# Substitutions in a minibinder against a hydrogenase maturation protease

The site on this hydrogenase maturation protease from Negativicutes poses a mixed chemical problem: a binder must cover exposed nonpolar side chains while accommodating the charges and loop backbone around them. All structures and binding outcomes here are computed predictions, not experimental measurements.

Target sequence: MSVIDPVSAPEITVLGVGNIVLRDEGFGVRVVEALQEKYEWPENVQLLDGGTLGMELLRFVSGTKKLLVIDAVAGDTPGKVYRFSGDGVSNHFNEKLSAHEIGIQDVLTVFKFGGHEMPETVVIGAVPENLDAGMELSDTLAARVPELCDMAVKELSDWGVKPQPRK

Starting binder sequence: SEDQEESKKLIDAFLAAEDDKEAGLALIKIGEHMKKFAKKEGLDEKEIDKLYTKLMINARVLLNAYERAQ

Folding the sequences together gives this model.
């Protein structure tokens, strides 16, 4: 059976995206991993590794009302941190196209043109330094993981979530 | 609206799919609905065409996987 029942799907989603085998491209996933390690989350919040979901994103996001995406973002200064909302979200996704893989932008486009309620979406992230093959973040982006975790907690606090630090 | 209800129905069919054939066919129907809707509403077809292509590629992968499993 599915691990997640659509009837009981959480309304708040924290989604890490990117490819962890391309070093800093996996930054969003690494931040989500850190959030899972640092906090216990209430049942109305799901934290997802988007790099492994593909088409399953349709399933997990269909009940989502508030969406926080954590990603590597375009920019000139490695390690610089950004937050996008509104039109900035679309601009971010347009700069990160895959010809063949279904990503979160594709899911949101399906929802938009299918008449579904669109989740309120925020993107936070950092500018990558190294996109070579490899599993490890650059030192620059590894140093940003705690900051992005704090930003994520702040965003969710604004949405009424208070996760508990793990012992 | 009728278009919104059809879209929901098609997405629900994908979510309820029990095998790769059902999932692949649902993706095809979702893509066709989106193109029809974009044309009908006069929306920017370039963004929809890119998504349509991705959906068809993924649907073909699912349908091929189903055929190989038979």
């Amino acid at each position: 059976m599915s691990v997640i029942d659509p009837v009981s799907a959480p309304e708040i989603t924290v989604l890490g995206v990117g490819n962890i085998v391309l070093r800093d491209e996996g930054f969003g996933v690494r931040v989500v991993e850190a959030l899972q390690e640092k906090y216990e989350w209430p049942e109305n919040v799901q934290l997802l590794d988007g790099g492994t979901l593909g088409m399953e994103l349709l399933r997990f996001v269909s009940g989502t009302k508030k969406l926080l995406v954590i990603d590597a973002v375009a920019g000139d200064t490695p390690g610089k941190v950004y937050r996008f909302s509104g039109d900035g979200v679309s601009n971010h996704f347009n700069e990160k196209l895959s010809a063949h893989e279904i990503g979160i932008q594709d899911v949101l486009t399906v929802f938009k043109f299918g008449g579904h309620e669109m989740p309120e979406t925020v993107v936070i992230g950092a500018v990558p330094e190294n996109l070579d093959a490899g599993m490890e973040l650059s030192d620059t982006l590894a140093a940003r993981v705690p900051e992005l975790c704090d930003m994520a907690v702040k965003e969710l606090s604004d949405w009424g979530v208070k996760p508990q630090p793990r012992k | 609206s009728e278009d919104q209800e059809e879209s929901k129905k098609l997405i629900d069919a994908f979510l309820a799919a029990e095998d790769d054939k059902e999932a692949g066919l649902a993706l095809i129907k979702i893509g066709e609905h989106m193109k029809k809707f974009a044309k009908k509403e006069g929306l920017d077809e370039k963004e929809i065409d890119k998504l349509y292509t991705k959906l068809m590629i993924n649907a073909r992968v699912l349908l091929n996987a189903y055929e190989r499993a038979q």

The binder has 70 residues in three helices. Each variant is built on the current lead, initially the starting design, and compared with it. Substitutions are always in the binder, and target residues are labelled as such.

## F37W and L51V

F37 in helix 2 rests on target F113, and L51 in helix 3 on target D106, T109 and V110. In summary, F37W with L51V is predicted to be neutral, and the pair is not kept. W37 retains its partner, while V51 reaches only target T109. Both changes may be tolerated, or their effects may cancel.

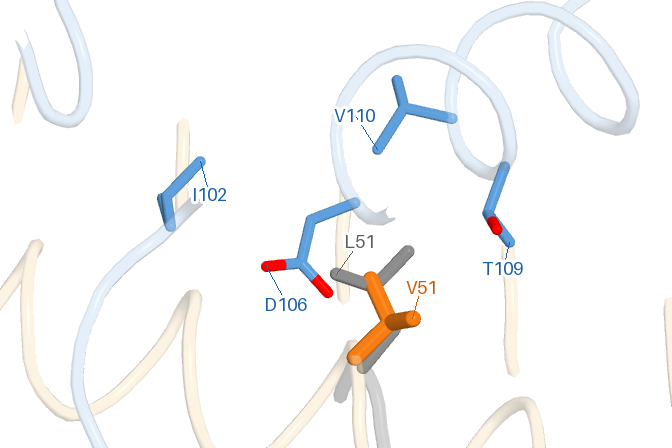
L51V beside target I102, D106, T109 and V110, with the old side chain gray, the new one orange and target residues blue. These views use one predicted model apiece and draw its polar contacts as dashes; some don't hold up in repeat predictions, and the text doesn't count them.

## H33Q

H33 in helix 2 has no steady target contact. As a result of H33Q, predicted affinity increases, and this variant becomes the current lead. Q33 also lacks a partner, but binder I11 gains contact with target F111, and binder F14 with target R59. The benefit is presumably indirect.

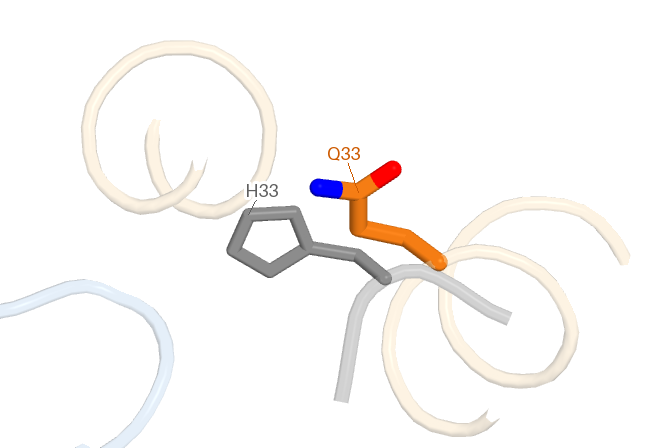
H33Q, with no target residue near enough to draw.

## L62Y

Consider L62Y, which replaces a helix 3 leucine lacking steady target contact. Predicted affinity is raised, and the substitution is kept. Y62 lies against target M55 and hydrogen-bonds to target E56. A ring tipped with a hydroxyl appears to suit these adjacent nonpolar and acidic residues.

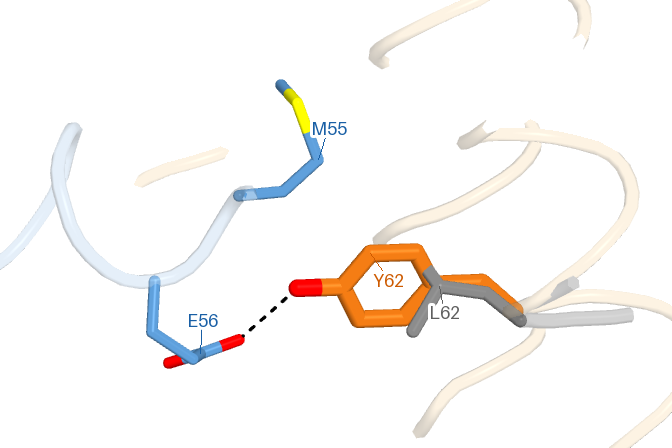
L62Y beside target M55 and E56.

## F14W and L15F

In helix 1, F14 touches target M55, L58 and R59, and L15 touches target L58, R59 and S62. Following F14W and L15F, the modelled complex is much less stable, and both are dropped. The new residues retain those partners and W14 adds target E56, but binder Y62 loses target M55. The combined bulk may crowd this patch.

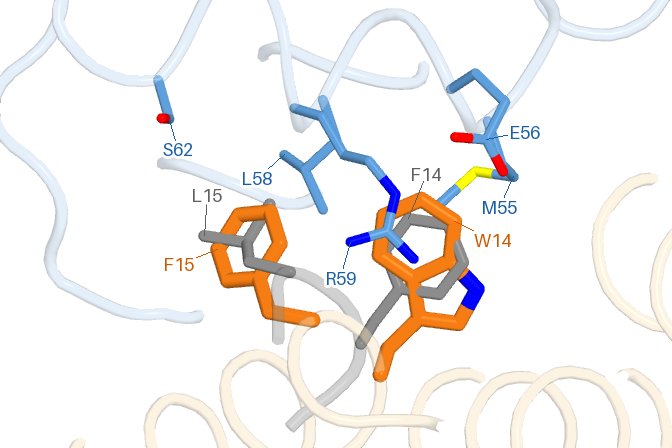
F14W and L15F beside target M55, E56, L58, R59 and S62.

## Y62E

Y62 contacts target M55 and E56. The prediction for Y62E is a setback, so tyrosine stays. E62 loses the packing and hydrogen bond, and its negative charge probably repels nearby target E56.

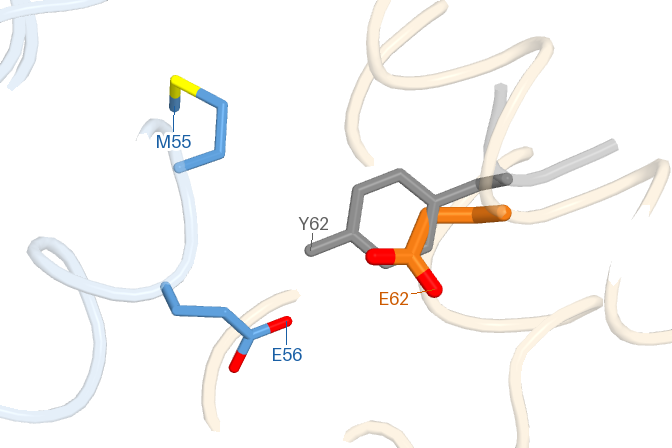
Y62E beside target M55 and E56.

## L43A and K54N

Loop residue L43 has no steady contact in the current lead. K54 in helix 3 forms a salt bridge with target D106, hydrogen-bonds to the target S98 backbone, and lies along target A99, H100 and I102. As a result of L43A and K54N, predicted affinity decreases sharply, and neither is kept.

A43 grazes target F113, while N54 only touches target I102 and hydrogen-bonds to target D106. Losing lysine's reach and charge is a plausible cause, although the two substitutions are not separated.

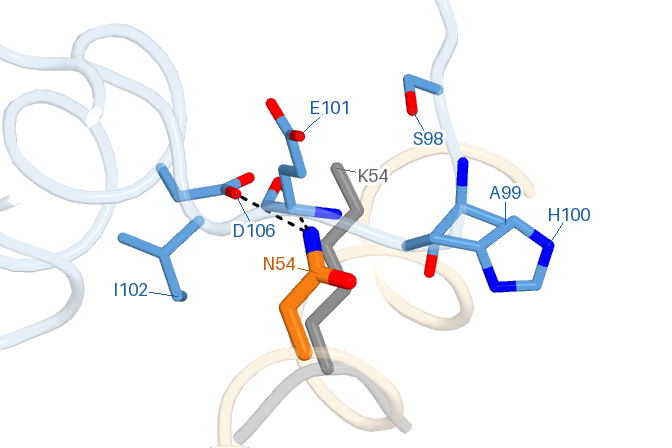
K54N beside target residues S98 to I102 and D106.

## Q4T and M34V

Consider Q4T in helix 1 with M34V in helix 2, where the old residues touch target G115 and F113, respectively. Predicted affinity is greatly raised, and both join the current lead. T4 sits against target G114, and V34 retains target F113. Binder A38 and L43 now also reach that ring, and binder L51 gains target V110. Shorter side chains may let the binder settle closer.

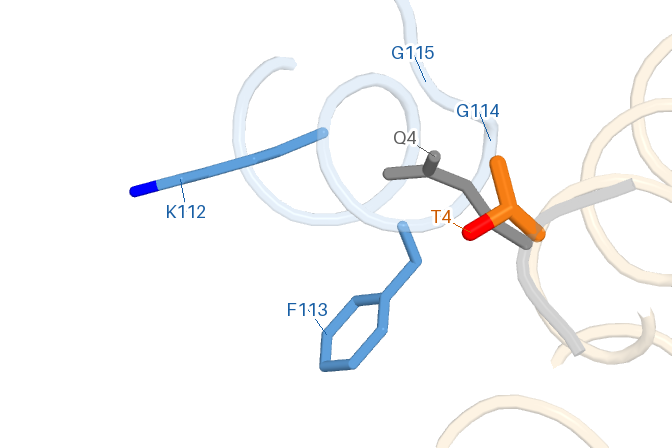
Q4T beside target residues K112 to G115.

## T4D and N58M

T4 touches target G114, and N58 in helix 3 touches target M55. Following T4D and N58M, the complex is predicted to be much less stable, and the pair is discarded. The binder cannot be placed reliably, so contacts offer no explanation.

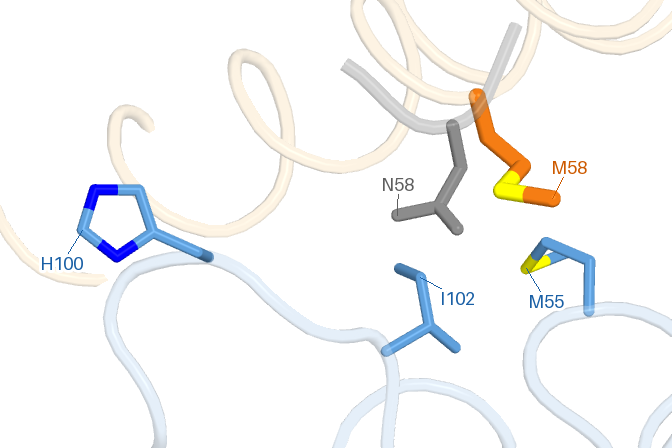
N58M beside target M55, H100 and I102.

## L15I

L15 lies against target L58, R59 and S62. In summary, L15I is computed to be neutral, and leucine stays. I15 loses target S62 but keeps the other partners and makes a backbone hydrogen bond with target R59. The position seems to accept either aliphatic shape.

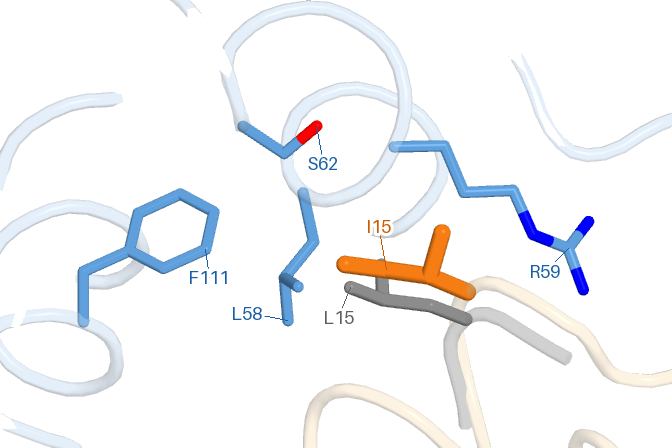
L15I beside target L58, R59, S62 and F111.

## T4Q and F37Y

T4 meets target G114, and F37 meets target F113. As a result of T4Q and F37Y, predicted affinity falls steeply, and both are dropped. Y37 keeps its partner, but Q4 only brushes target K112 to G115. Binder L55 and I57 lose target V110 and H100, respectively, suggesting a shift that extends to helix 3.

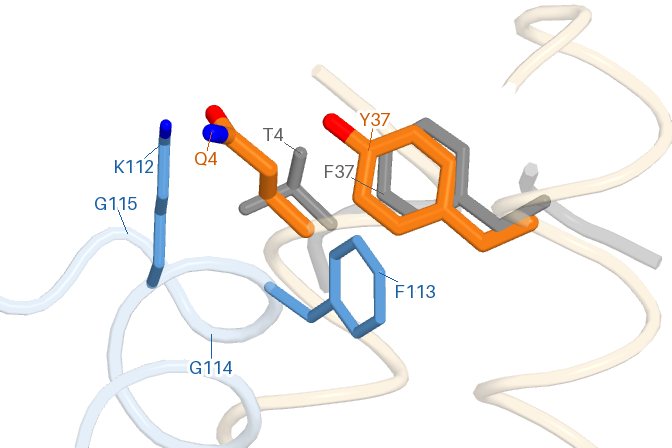
T4Q and F37Y beside target residues K112 to G115.

## T4Q

Consider T4Q alone, which replaces the threonine on target G114 with the original glutamine. Predicted affinity is lowered, so threonine stays. Q4 touches target G115 instead, apparently a poorer fit. This isolates a benefit of T4, and the milder loss suggests that F37Y adds harm in the preceding pair.

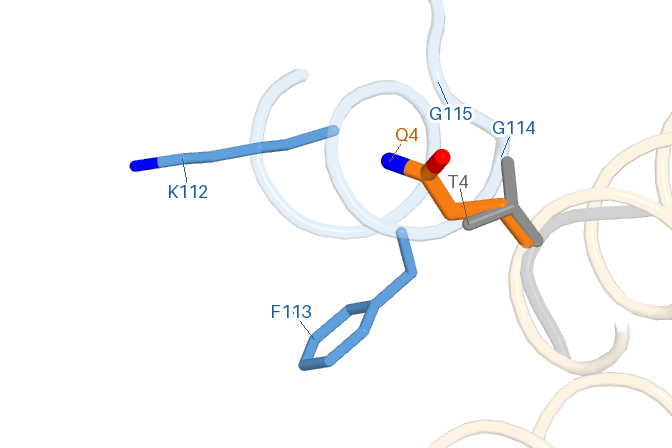
T4Q beside target residues K112 to G115.

## Y62F

Y62 covers target M55 and hydrogen-bonds to target E56. Following Y62F, the modelled complex is less stable, and the current lead stands. F62 preserves the packing but cannot form the bond, which suggests that the hydroxyl itself contributes.

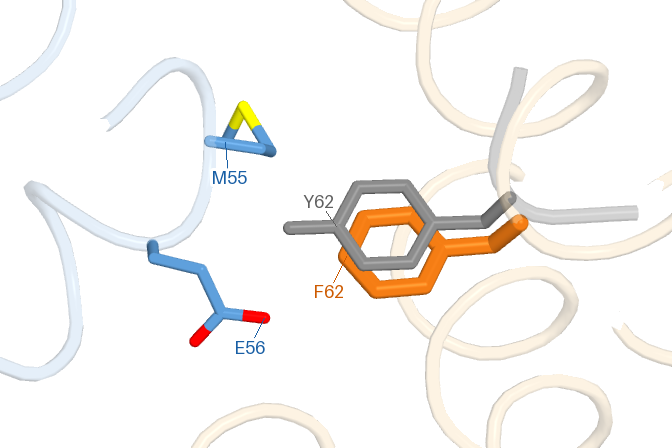
Y62F beside target M55 and E56.

## T4Q and K8H

T4 and K8, a turn apart in helix 1, both touch target G114. The computed result for T4Q with K8H is a setback, and neither is kept. Q4 contacts target G114 and G115, while H8 hydrogen-bonds to the target G114 backbone and touches target H116. These additions apparently fail to offset losing threonine.

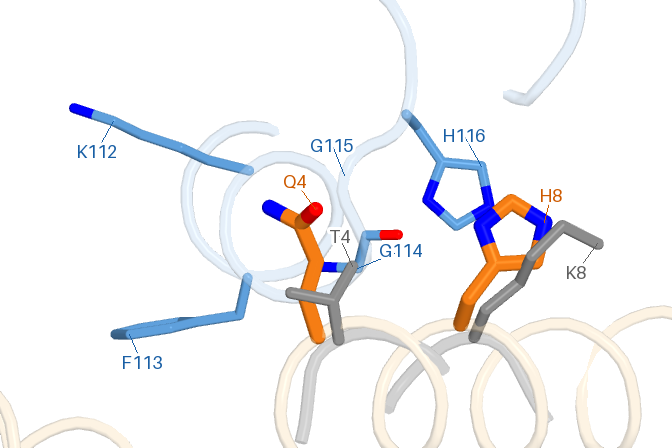
T4Q and K8H beside target residues K112 to H116.

## T4R

T4 rests on target G114. As a result of T4R, predicted affinity decreases greatly, and threonine is retained. R4 hydrogen-bonds to the target K112 backbone and touches target G115, while binder L55 loses target V110. A long, charged side chain may prevent a close approach here.

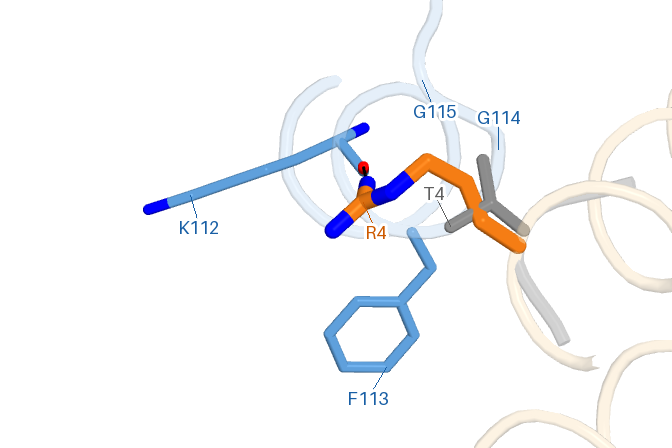
T4R beside target residues K112 to G115.

## T4Q and E41A

Consider T4Q with E41A: T4 touches target G114, while E41 in helix 2 has no steady partner. Predicted affinity is lowered, and the pair is dropped. Q4 moves to target G115, A41 remains unengaged, and binder A38 loses target F113. T4Q alone could account for the decline.

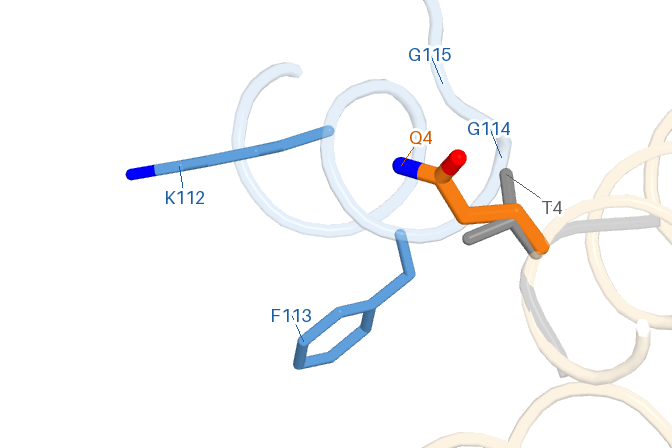
T4Q beside target residues K112 to G115.

## L51I

L51 contacts target D106, T109 and V110. Following L51I, the modelled complex is far less stable, so leucine stays. I51 keeps all these partners, yet binder T4 loses target G114 and binder I57 loses target H100. Local contacts do not explain the loss. Branching near the backbone is also an incomplete explanation, since valine is tolerated alongside F37W in the starting design.

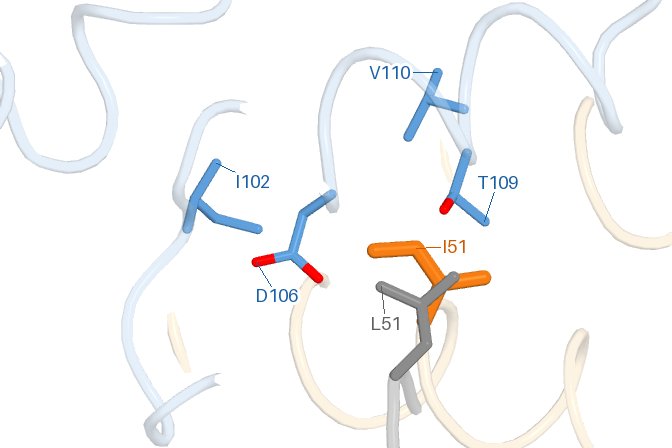
L51I beside target I102, D106, T109 and V110.

## T4Q and K40E

T4 meets target G114, whereas K40 in helix 2 makes no lasting contact. In summary, T4Q with K40E is a predicted setback and is not adopted. Q4 touches target G115, and E40 finds no partner. The result resembles T4Q alone, suggesting little effect from the charge reversal.

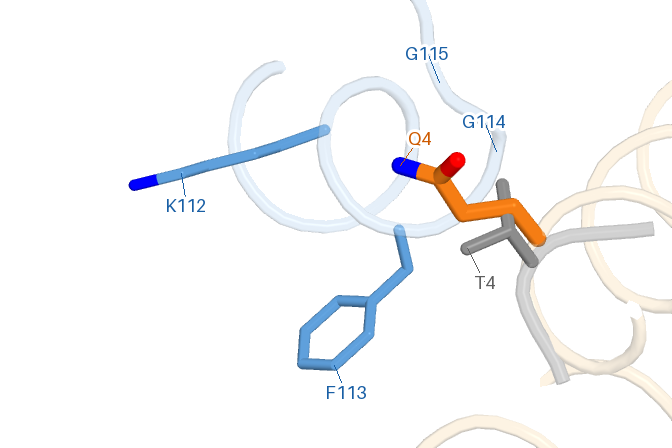
T4Q beside target residues K112 to G115.

## L27F

L27 in helix 2 lies against target M55. As a result of L27F, predicted affinity drops sharply, and leucine is retained. F27 reaches target M55 and L58, but binder T4 loses target G114, and binder S7 and A38 lose target F113. The larger ring may lever that part of the interface apart.

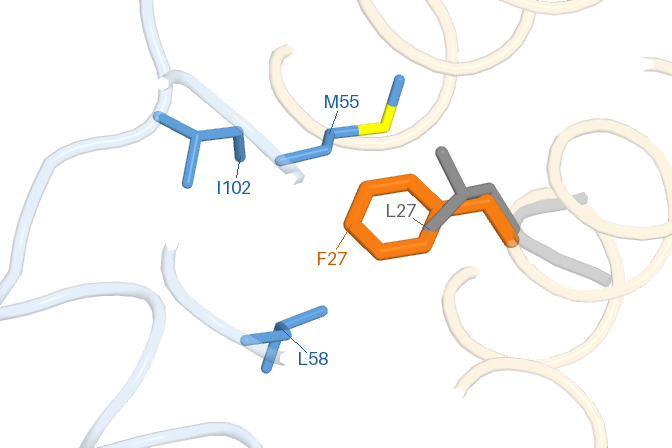
L27F beside target M55, L58 and I102.

## T4Q and I57T

Consider T4Q with I57T: T4 touches target G114, and I57 in helix 3 touches target H100. Predicted affinity is lowered, and neither is kept. Q4 contacts target G114 and G115, while T57 has no steady partner. Because T4Q alone costs about as much, the value of the I57 contact remains uncertain.

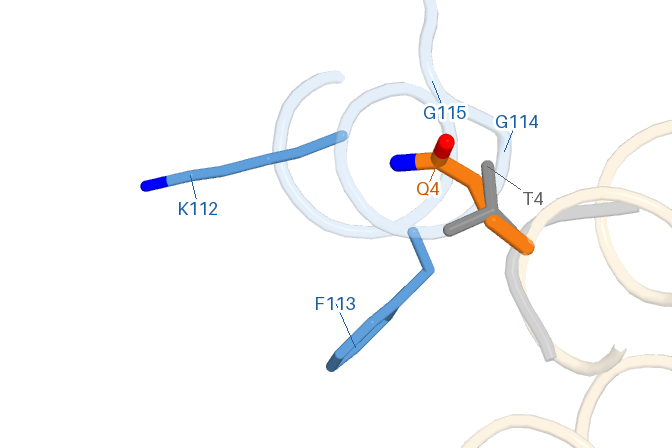
T4Q beside target residues K112 to G115.

## The design with Q4T, H33Q, M34V and L62Y

The best design carries these four substitutions and is predicted to bind far better than the starting design, with a confidently modelled interface.

Final binder sequence: SEDTEESKKLIDAFLAAEDDKEAGLALIKIGEQVKKFAKKEGLDEKEIDKLYTKLMINARVYLNAYERAQ

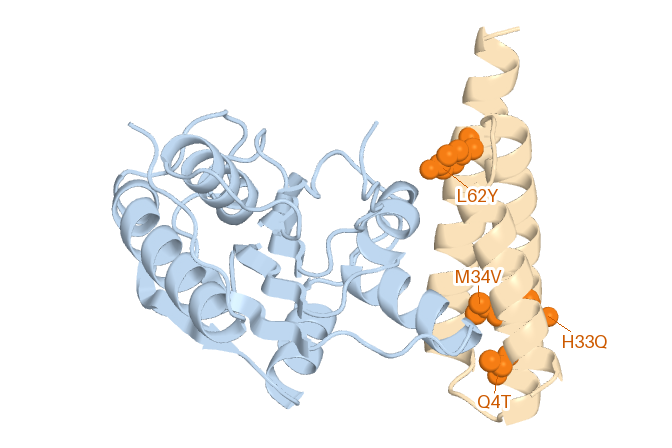
The final complex, with the target pale blue, the binder pale orange and side chains that differ from the start as orange spheres.

## What the predictions favor

The predictions favor nonpolar coverage of two patches. Binder F14, L15 and L27 cover the region around target M55 and L58. Binder I11, L51 and L55 meet target V110, while binder V34, F37, A38, L43 and I48 surround nearby target F113.

Around these patches, the favored binder residues are a compact threonine at position 4 against target G114, and a tyrosine at 62 serving both target M55 and E56. Lysine at 54 is probably worth preserving for its salt bridge to target D106, and glutamine at 33 helps without steady contact.

The predictions disfavor glutamine or arginine at binder position 4, glutamate or phenylalanine at 62, isoleucine at 51, phenylalanine at 27, and enlarging 14 and 15 together. Extra bulk can add a local contact while others are lost, so the fit of the whole interface appears to matter more than any added contact.